Editing a nanobody against a YgiT-type zinc finger protein

The target, a YgiT-type zinc finger protein from Planctomycetota: MAEEITQQNTECCTGGHSEHLCYLISQGFHLSDEQEFIILIEDAEYRCDHCGRHAKSDANLCVPMRL

The starting nanobody: QVQLQESGGGLVQAGGSLRLSCAASGIINGRRVYAWYRQTPGKQRERIAIIFSSGMTLYVDSVKGRFTISRDDAKNTMYLQMNSLIPEDTAVYYCNLYLISPDLTPEFWGRGTQVTVSS

The predicted pose of the binder on its target:
Amino acid sequence: MAEEITQQNTECCTGGHSEHLCYLISQGFHLSDEQEFIILIEDAEYRCDHCGRHAKSDANLCVPMRL
Amino acid sequence: QVQLQESGGGLVQAGGSLRLSCAASGIINGRRVYAWYRQTPGKQRERIAIIFSSGMTLYVDSVKGRFTISRDDAKNTMYLQMNSLIPEDTAVYYCNLYLISPDLTPEFWGRGTQVTVSS
């Protein structure tokens, strides 16, 4: 279980780390599972305040902010 | 940086055909995922067709069997062949592009082209 870090960095860390875009991209998910990746980012409703990535669901972002 | 330009729209009688083109210009780095969206006044844009970097395609039910998305990577161009058109296909058609690279996945949109299908 991930602990809260005292300073934000370029990679997001949460208890749901395996679902976040920054983790998924680090594992090459956007290249190996392109169809599933597009589903996560199309028609985005949220942006990560840390890395700026867009996602349809706040569950896929470390620091989600509504668009 | 990347610009998308649609062409091939216009007025056509029901039962007719049109072929839309989307030409991409600028610096194109990464895998390309193209889509066609359409929008009628007062409604949100809907994605009607998508072609992935592998060449695999998906369509919404309302256009399956009538519309075909294709691409020519050498020309940086995507196409939409629209057959058996019906008045309900009347809309502004937009091309959409995701560039997929190890670091970035930027999204680009065209300005749109009007398709009008008369009865």

The site is mostly helical. On the target, His30, Leu31, Phe37, Ile38 and Ile41 offer surfaces to pack against, while Glu34, Gln35 and Glu42 offer polar partners. The nanobody meets them with its three binding loops, CDR1 to CDR3, and framework Arg47. Residues are numbered sequentially along each chain, and each step edits the best design so far, the current lead. Nothing here is measured in a lab: every structure and outcome comes from a prediction model.

1. What do I50T and F52L in CDR2 do alongside Y98Q in CDR3? Predicted affinity falls sharply, with no reliable pose. Ile50 only grazes the target, but Phe52 covers its Glu34, Gln35 and Ile38, and Tyr98 its Ile38 and Ile41. Removing both rings plausibly strips this greasy patch of its cover.

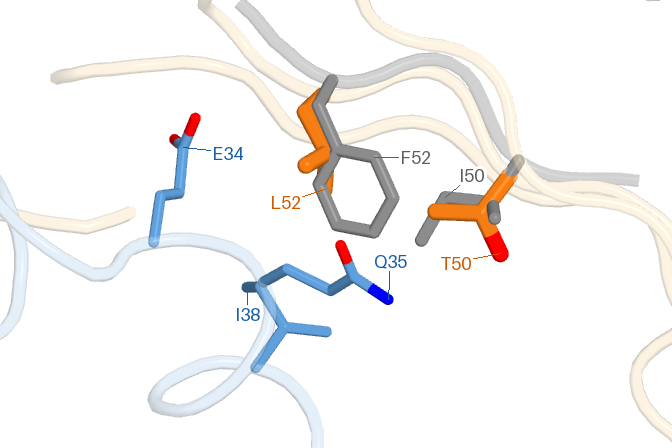
F52L and I50T near target Glu34, Gln35 and Ile38, with old side chains gray, new ones orange and target residues blue. Throughout, dashed lines are the polar contacts of just the one model drawn; the text goes by what most predictions agree on, which may be fewer bonds.

2. How about Y34W in CDR1 with L58E in CDR2? Predicted affinity increases, making this the current lead. Neither ring at binder position 34 touches the target steadily, and position 58 just brushes the target's Gln35 before and after. The contacts leave the gain unexplained.

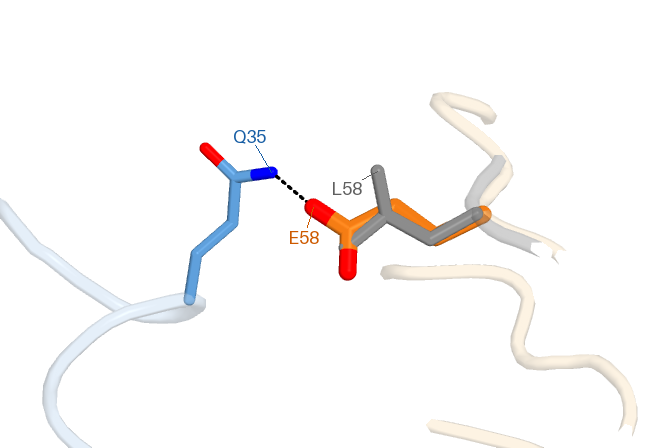
L58E beside target Gln35.

3. What happens with R31I, F52Y and S101T, one edit per loop? The design comes out far behind in the prediction, without a dependable pose. Arg31 had hydrogen-bonded to the backbone of target Leu31, which isoleucine's side chain cannot do. Tyrosine adds a hydroxyl where Phe52 meets target Gln35 and Ile38, and Ser101 had a backbone bond to target His30. No single edit can be blamed.

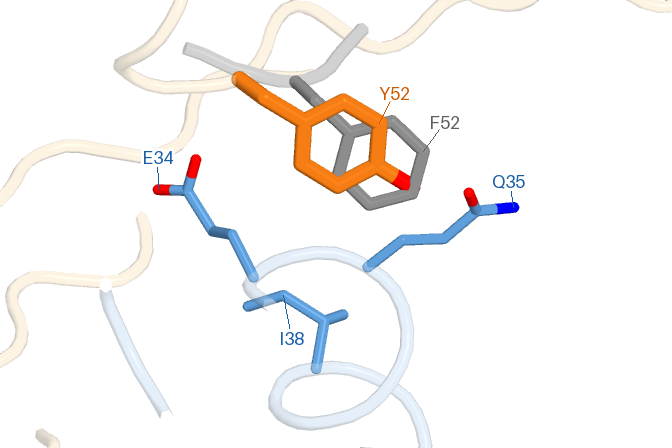
F52Y with target Glu34, Gln35 and Ile38.

4. What does V33F in CDR1 do alone? It is expected to hurt badly, and no convincing complex forms. Val33 sits against the target's Glu34 and Ile38, in a space probably too tight for a phenyl ring.

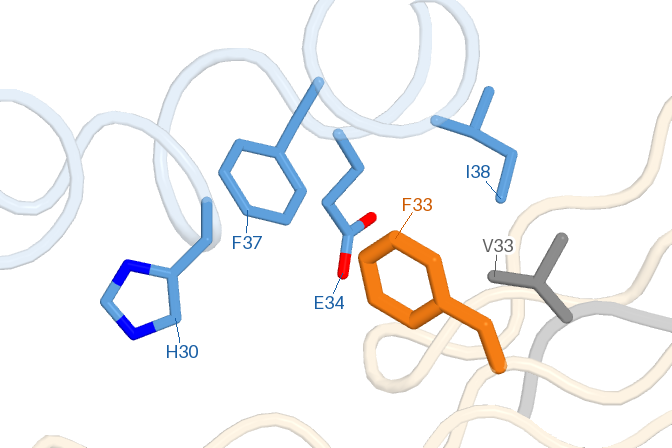
V33F among target His30, Glu34, Phe37 and Ile38.

5. And V33T with E58Q and P102I? Predicted affinity drops steeply, leaving the pose uncertain. Glu58 is peripheral, but threonine brings polarity beside target Ile38, and isoleucine loosens the loop where Pro102 makes a backbone hydrogen bond to target His30. Either change could matter.

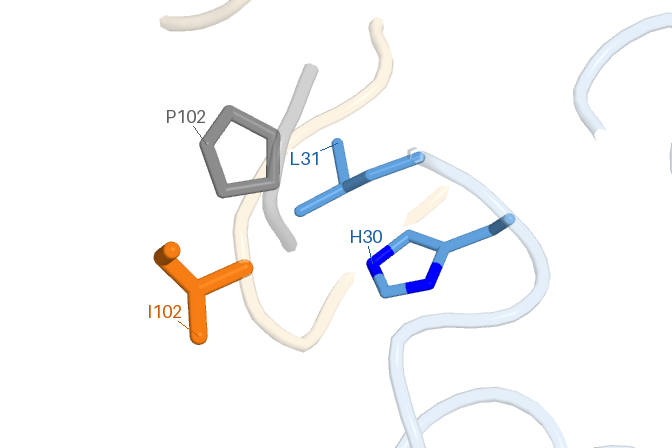
P102I near target His30 and Leu31.

6. How do Y98W and I100T fare in CDR3? They come out far behind in the prediction, which finds no trustworthy pose. Tryptophan may crowd the target's Ile38 and Ile41, while threonine offers less hydrocarbon than Ile100 laid against its His30.

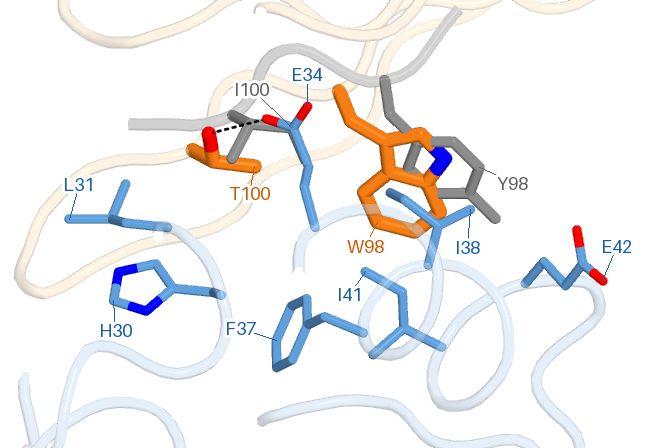
Y98W and I100T with target His30, Phe37, Ile38 and Ile41.

7. What about S101T by itself? Predicted affinity rises, and the edit joins the current lead. The backbone hydrogen bond to target His30 remains, and binder Leu104 now rests against target Asn9. Threonine's branched side chain may steady CDR3. This also casts suspicion on the other two edits in step 3.

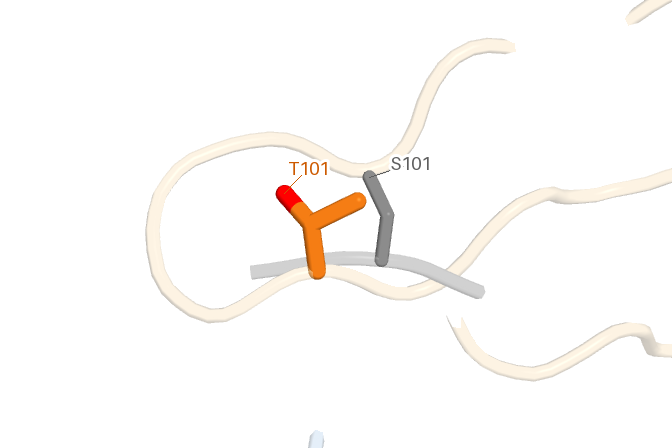
S101T, with no target residue close enough to draw.

8. Where do R31Y, M56K and T105V take the design? Predicted affinity decreases. Lys56 keeps methionine's packing on target Gln35 and adds a hydrogen bond, while Val105, like threonine, lies against target His30 and Phe37. Tyr31 still touches target Leu31 but loses arginine's bond to its backbone, a possible cause. Leu104 also leaves target Asn9.

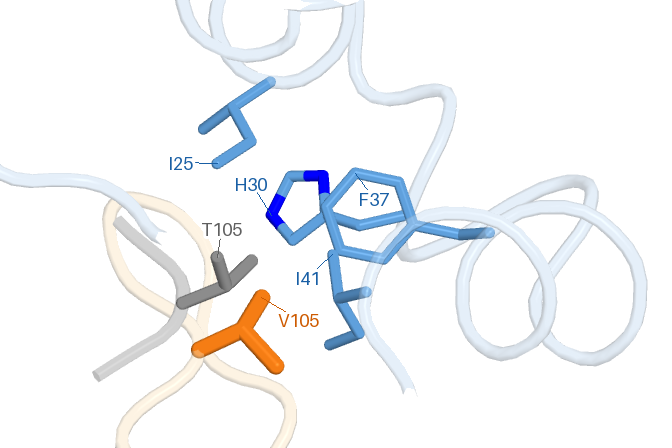
T105V with target Ile25, His30, Phe37 and Ile41.

9. What comes of F52R, Y98F and D103N? The trio is expected to hurt. Phe98 retains tyrosine's packing and reaches target Glu42, and Asn103 gains a backbone hydrogen bond to target Arg53. Binder Arg31 and Glu58 also form new polar links, to Glu34 and Gln35 respectively. But Arg52 gives up phenylalanine's contact with target Ile38, a loss that may outweigh them all.

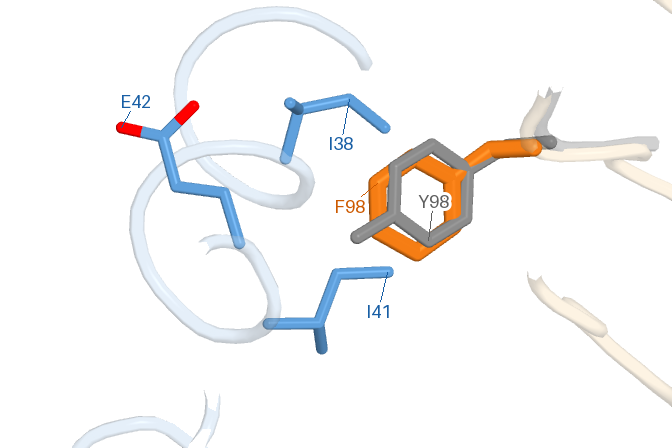
Y98F beside target Ile38, Ile41 and Glu42.

10. What if I50F is paired with L104I? Predicted affinity falls a long way, and the pose becomes unreliable. Ile50 hardly reaches target Ile38, but a ring there might jostle neighbouring binder residues. Isoleucine also reshapes the side chain that met target Asn9.

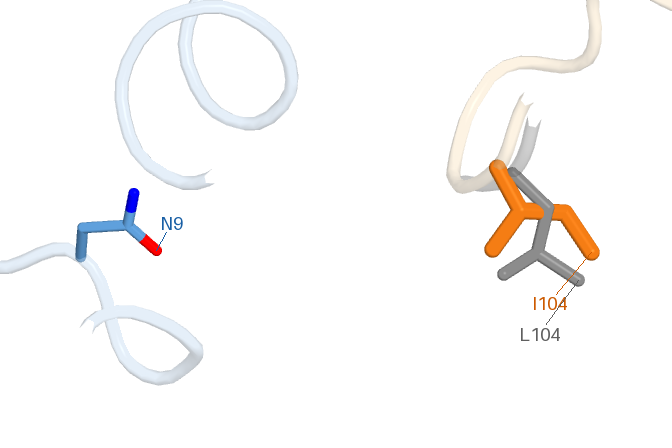
L104I near target Asn9.

11. How do R31I and F52Y behave with P106D? The design lands far behind in the prediction, with no settled pose. Pro106 only skims target Gln7, though it may shape CDR3. The repeat of step 3 suggests that losing Arg31's hydrogen bond, altering Phe52's packing, or both, is costly.

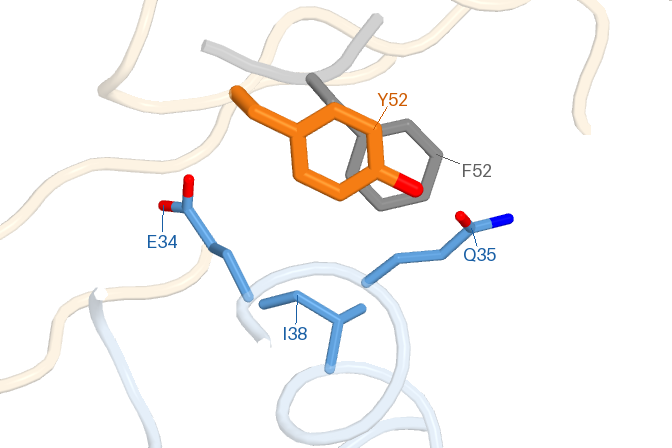
F52Y alongside target Glu34, Gln35 and Ile38.

12. What happens when CDR2 takes S53L, S54K and M56F? Predicted affinity decreases greatly, and no credible pose emerges. Ser53 holds target Glu34 through both backbone and side chain, and leucine lacks the hydroxyl for this. Larger side chains also replace Ser54, at the edge of Glu34, and Met56, against target Gln35.

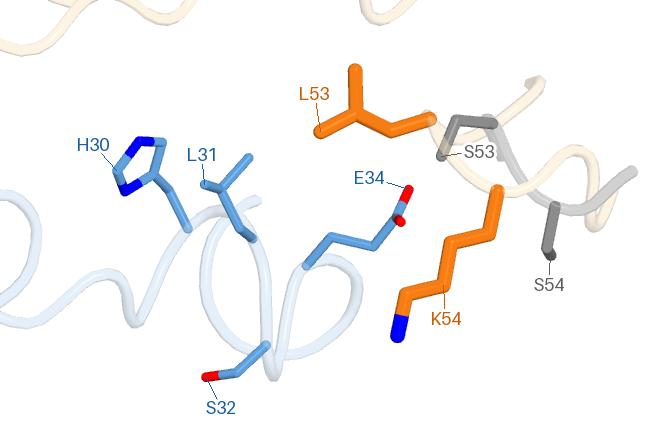
S53L and S54K near target His30, Leu31, Ser32 and Glu34.

13. What is the effect of I100V, one carbon fewer? Predicted affinity falls. Valine still meets target His30, but Leu104 loses target Asn9. Isoleucine's exact shape may help seat the loop.

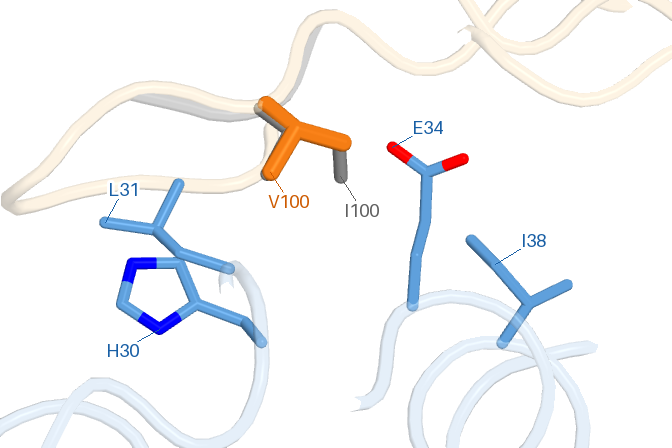
I100V among target His30, Leu31, Glu34 and Ile38.

14. How do M56K and T105V fare with L104E? They come out ahead in the prediction, and all three enter the current lead. Lys56 again hydrogen-bonds to target Gln35, and Val105 adds target Ile41 to His30 and Phe37, a nonpolar setting suited to swapping a hydroxyl for a methyl. Glu104 leaves target Asn9 and just grazes Ile25, so the Asn9 contact looks dispensable. Compared with step 8, Arg31 stays and position 104 changes, so the credit cannot be divided.

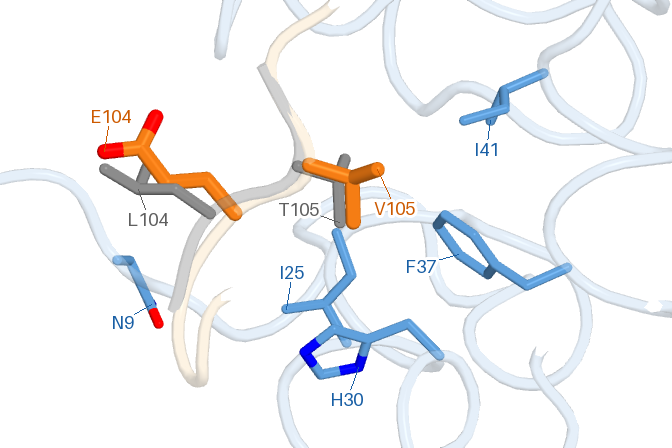
T105V and L104E with target Asn9, Ile25, His30, Phe37 and Ile41.

15. What does P102N do? Predicted affinity is about unchanged, and the current lead keeps proline. Asparagine makes the same backbone hydrogen bond to target His30, which evidently does not require proline's ring.

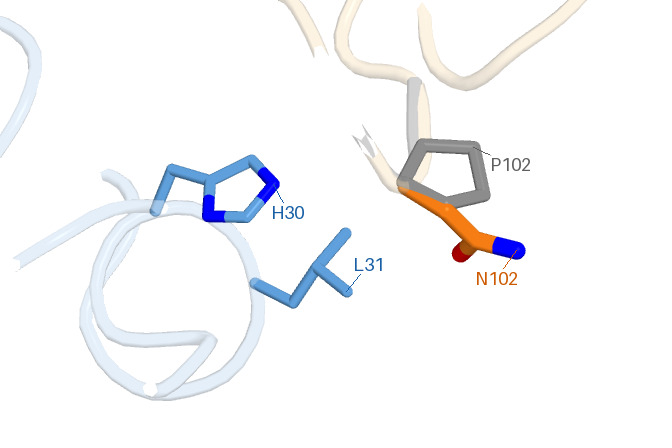
P102N beside target His30 and Leu31.

16. What about S53R with I100L? The pair is expected to hurt considerably. Arg53 on the binder keeps the backbone bond to target Glu34 and replaces serine's side-chain bond with a salt bridge, while Phe52 also touches Glu34. Leu100, however, moves from target His30 to Leu31 and Glu34. That shift or arginine's bulk could offset the charge pairing.

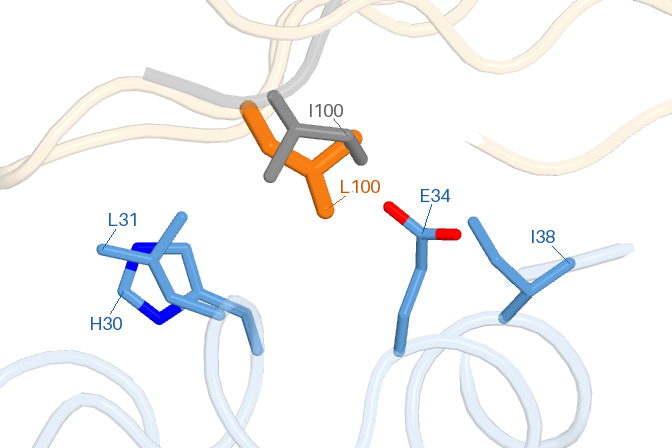
I100L with target His30, Leu31, Glu34 and Ile38.

17. How do V33I, S53M and T101D work together? Predicted affinity plunges, and the model cannot place the nanobody with confidence. Isoleucine adds bulk by target Glu34 and Ile38, methionine removes the hydroxyl bonded to Glu34, and aspartate puts a charge where Thr101 adjoins target His30. Any of these might contribute.

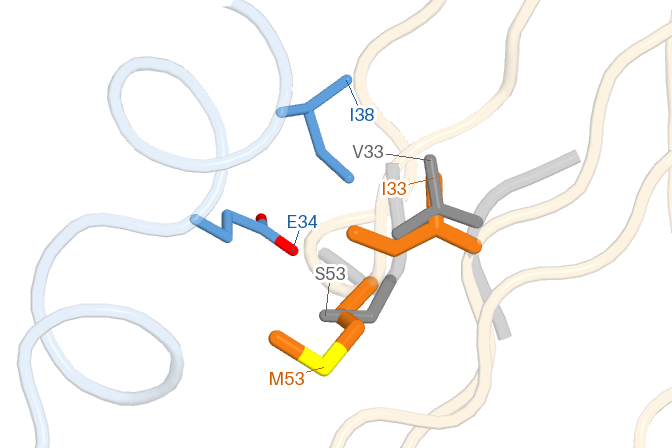
V33I and S53M near target Glu34 and Ile38.

18. What if I100L comes with Y98M? The design finishes far behind in the prediction. Met98 keeps tyrosine's partners, target Ile38 and Ile41, and Leu100 spreads from target His30 onto Leu31 and Glu34. But framework Tyr37 loses a hydrogen bond to target Asp43, and Val105 leaves Ile41, suggesting the nanobody sits differently.

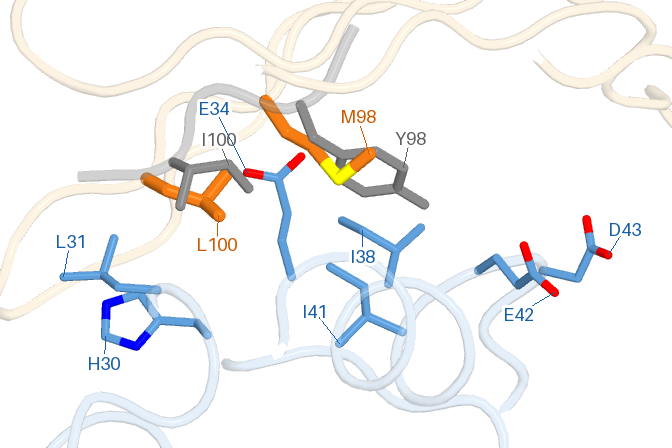
I100L and Y98M with target His30, Leu31, Glu34, Ile38, Ile41 and Asp43.

19. What does the longer side chain of V105M do? Predicted affinity falls sharply. Methionine keeps valine's contacts and adds target Ile38, while Ile100 gains target Leu31 and Glu34. Yet binder Tyr37 again loses its bond to target Asp43. The extra length may wedge the interface out of position.

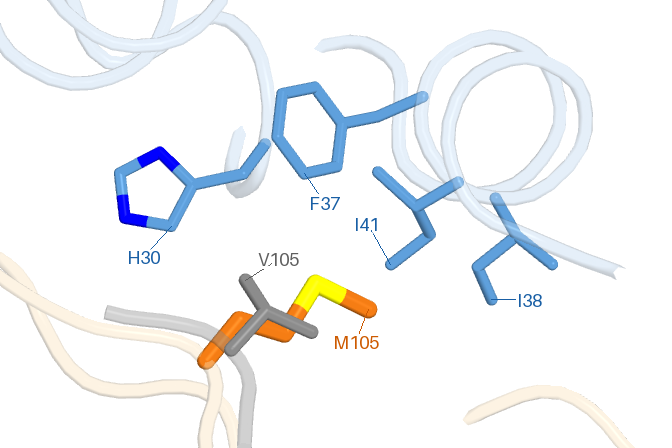
V105M among target His30, Phe37, Ile38 and Ile41.

The best design comes from step 14 and carries Y34W, M56K, L58E, S101T, L104E and T105V. It comes out far ahead of the start in the prediction, though its interface is modelled with only moderate confidence.

Its sequence: QVQLQESGGGLVQAGGSLRLSCAASGIINGRRVWAWYRQTPGKQRERIAIIFSSGKTEYVDSVKGRFTISRDDAKNTMYLQMNSLIPEDTAVYYCNLYLITPDEVPEFWGRGTQVTVSS

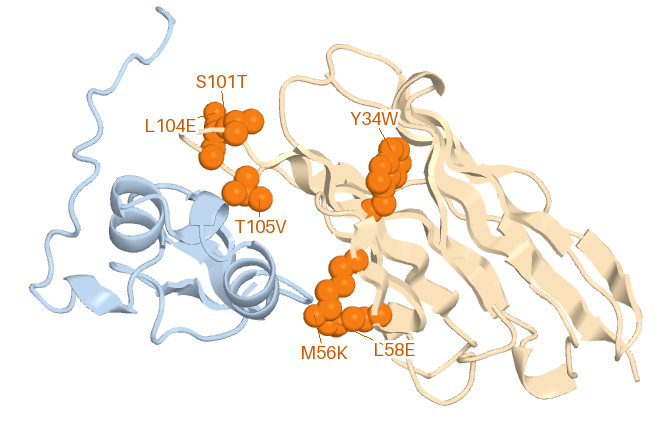
The final complex, with the target pale blue, the binder pale orange and side chains that differ from the start as orange spheres.

What does this target want? The predictions favor closely fitted nonpolar side chains over its helical face: small Val33 and aromatic Phe52 and Tyr98 around target Ile38, Ile100 against target His30, and compact Val105 by target Phe37 and Ile41.

Around that core, they favor keeping polar links: binder Arg31 to the backbone of target Leu31, Ser53 to Glu34, Lys56 to Gln35, Arg47 to Glu42, and Tyr37 to Asp43. Binder positions 101 and 102 bond to His30 through their backbones, with threonine preferred over serine at the first and proline or asparagine accepted at the second. Many of these preferences rest on grouped edits, and Arg47 and Tyr37 are never varied.

The predictions argue against added bulk at binder positions 33 and 105, trimming Ile100, and combinations that replace Arg31, Phe52 or Ser53. Extra contacts appear to be worth little here when they disturb the existing fit.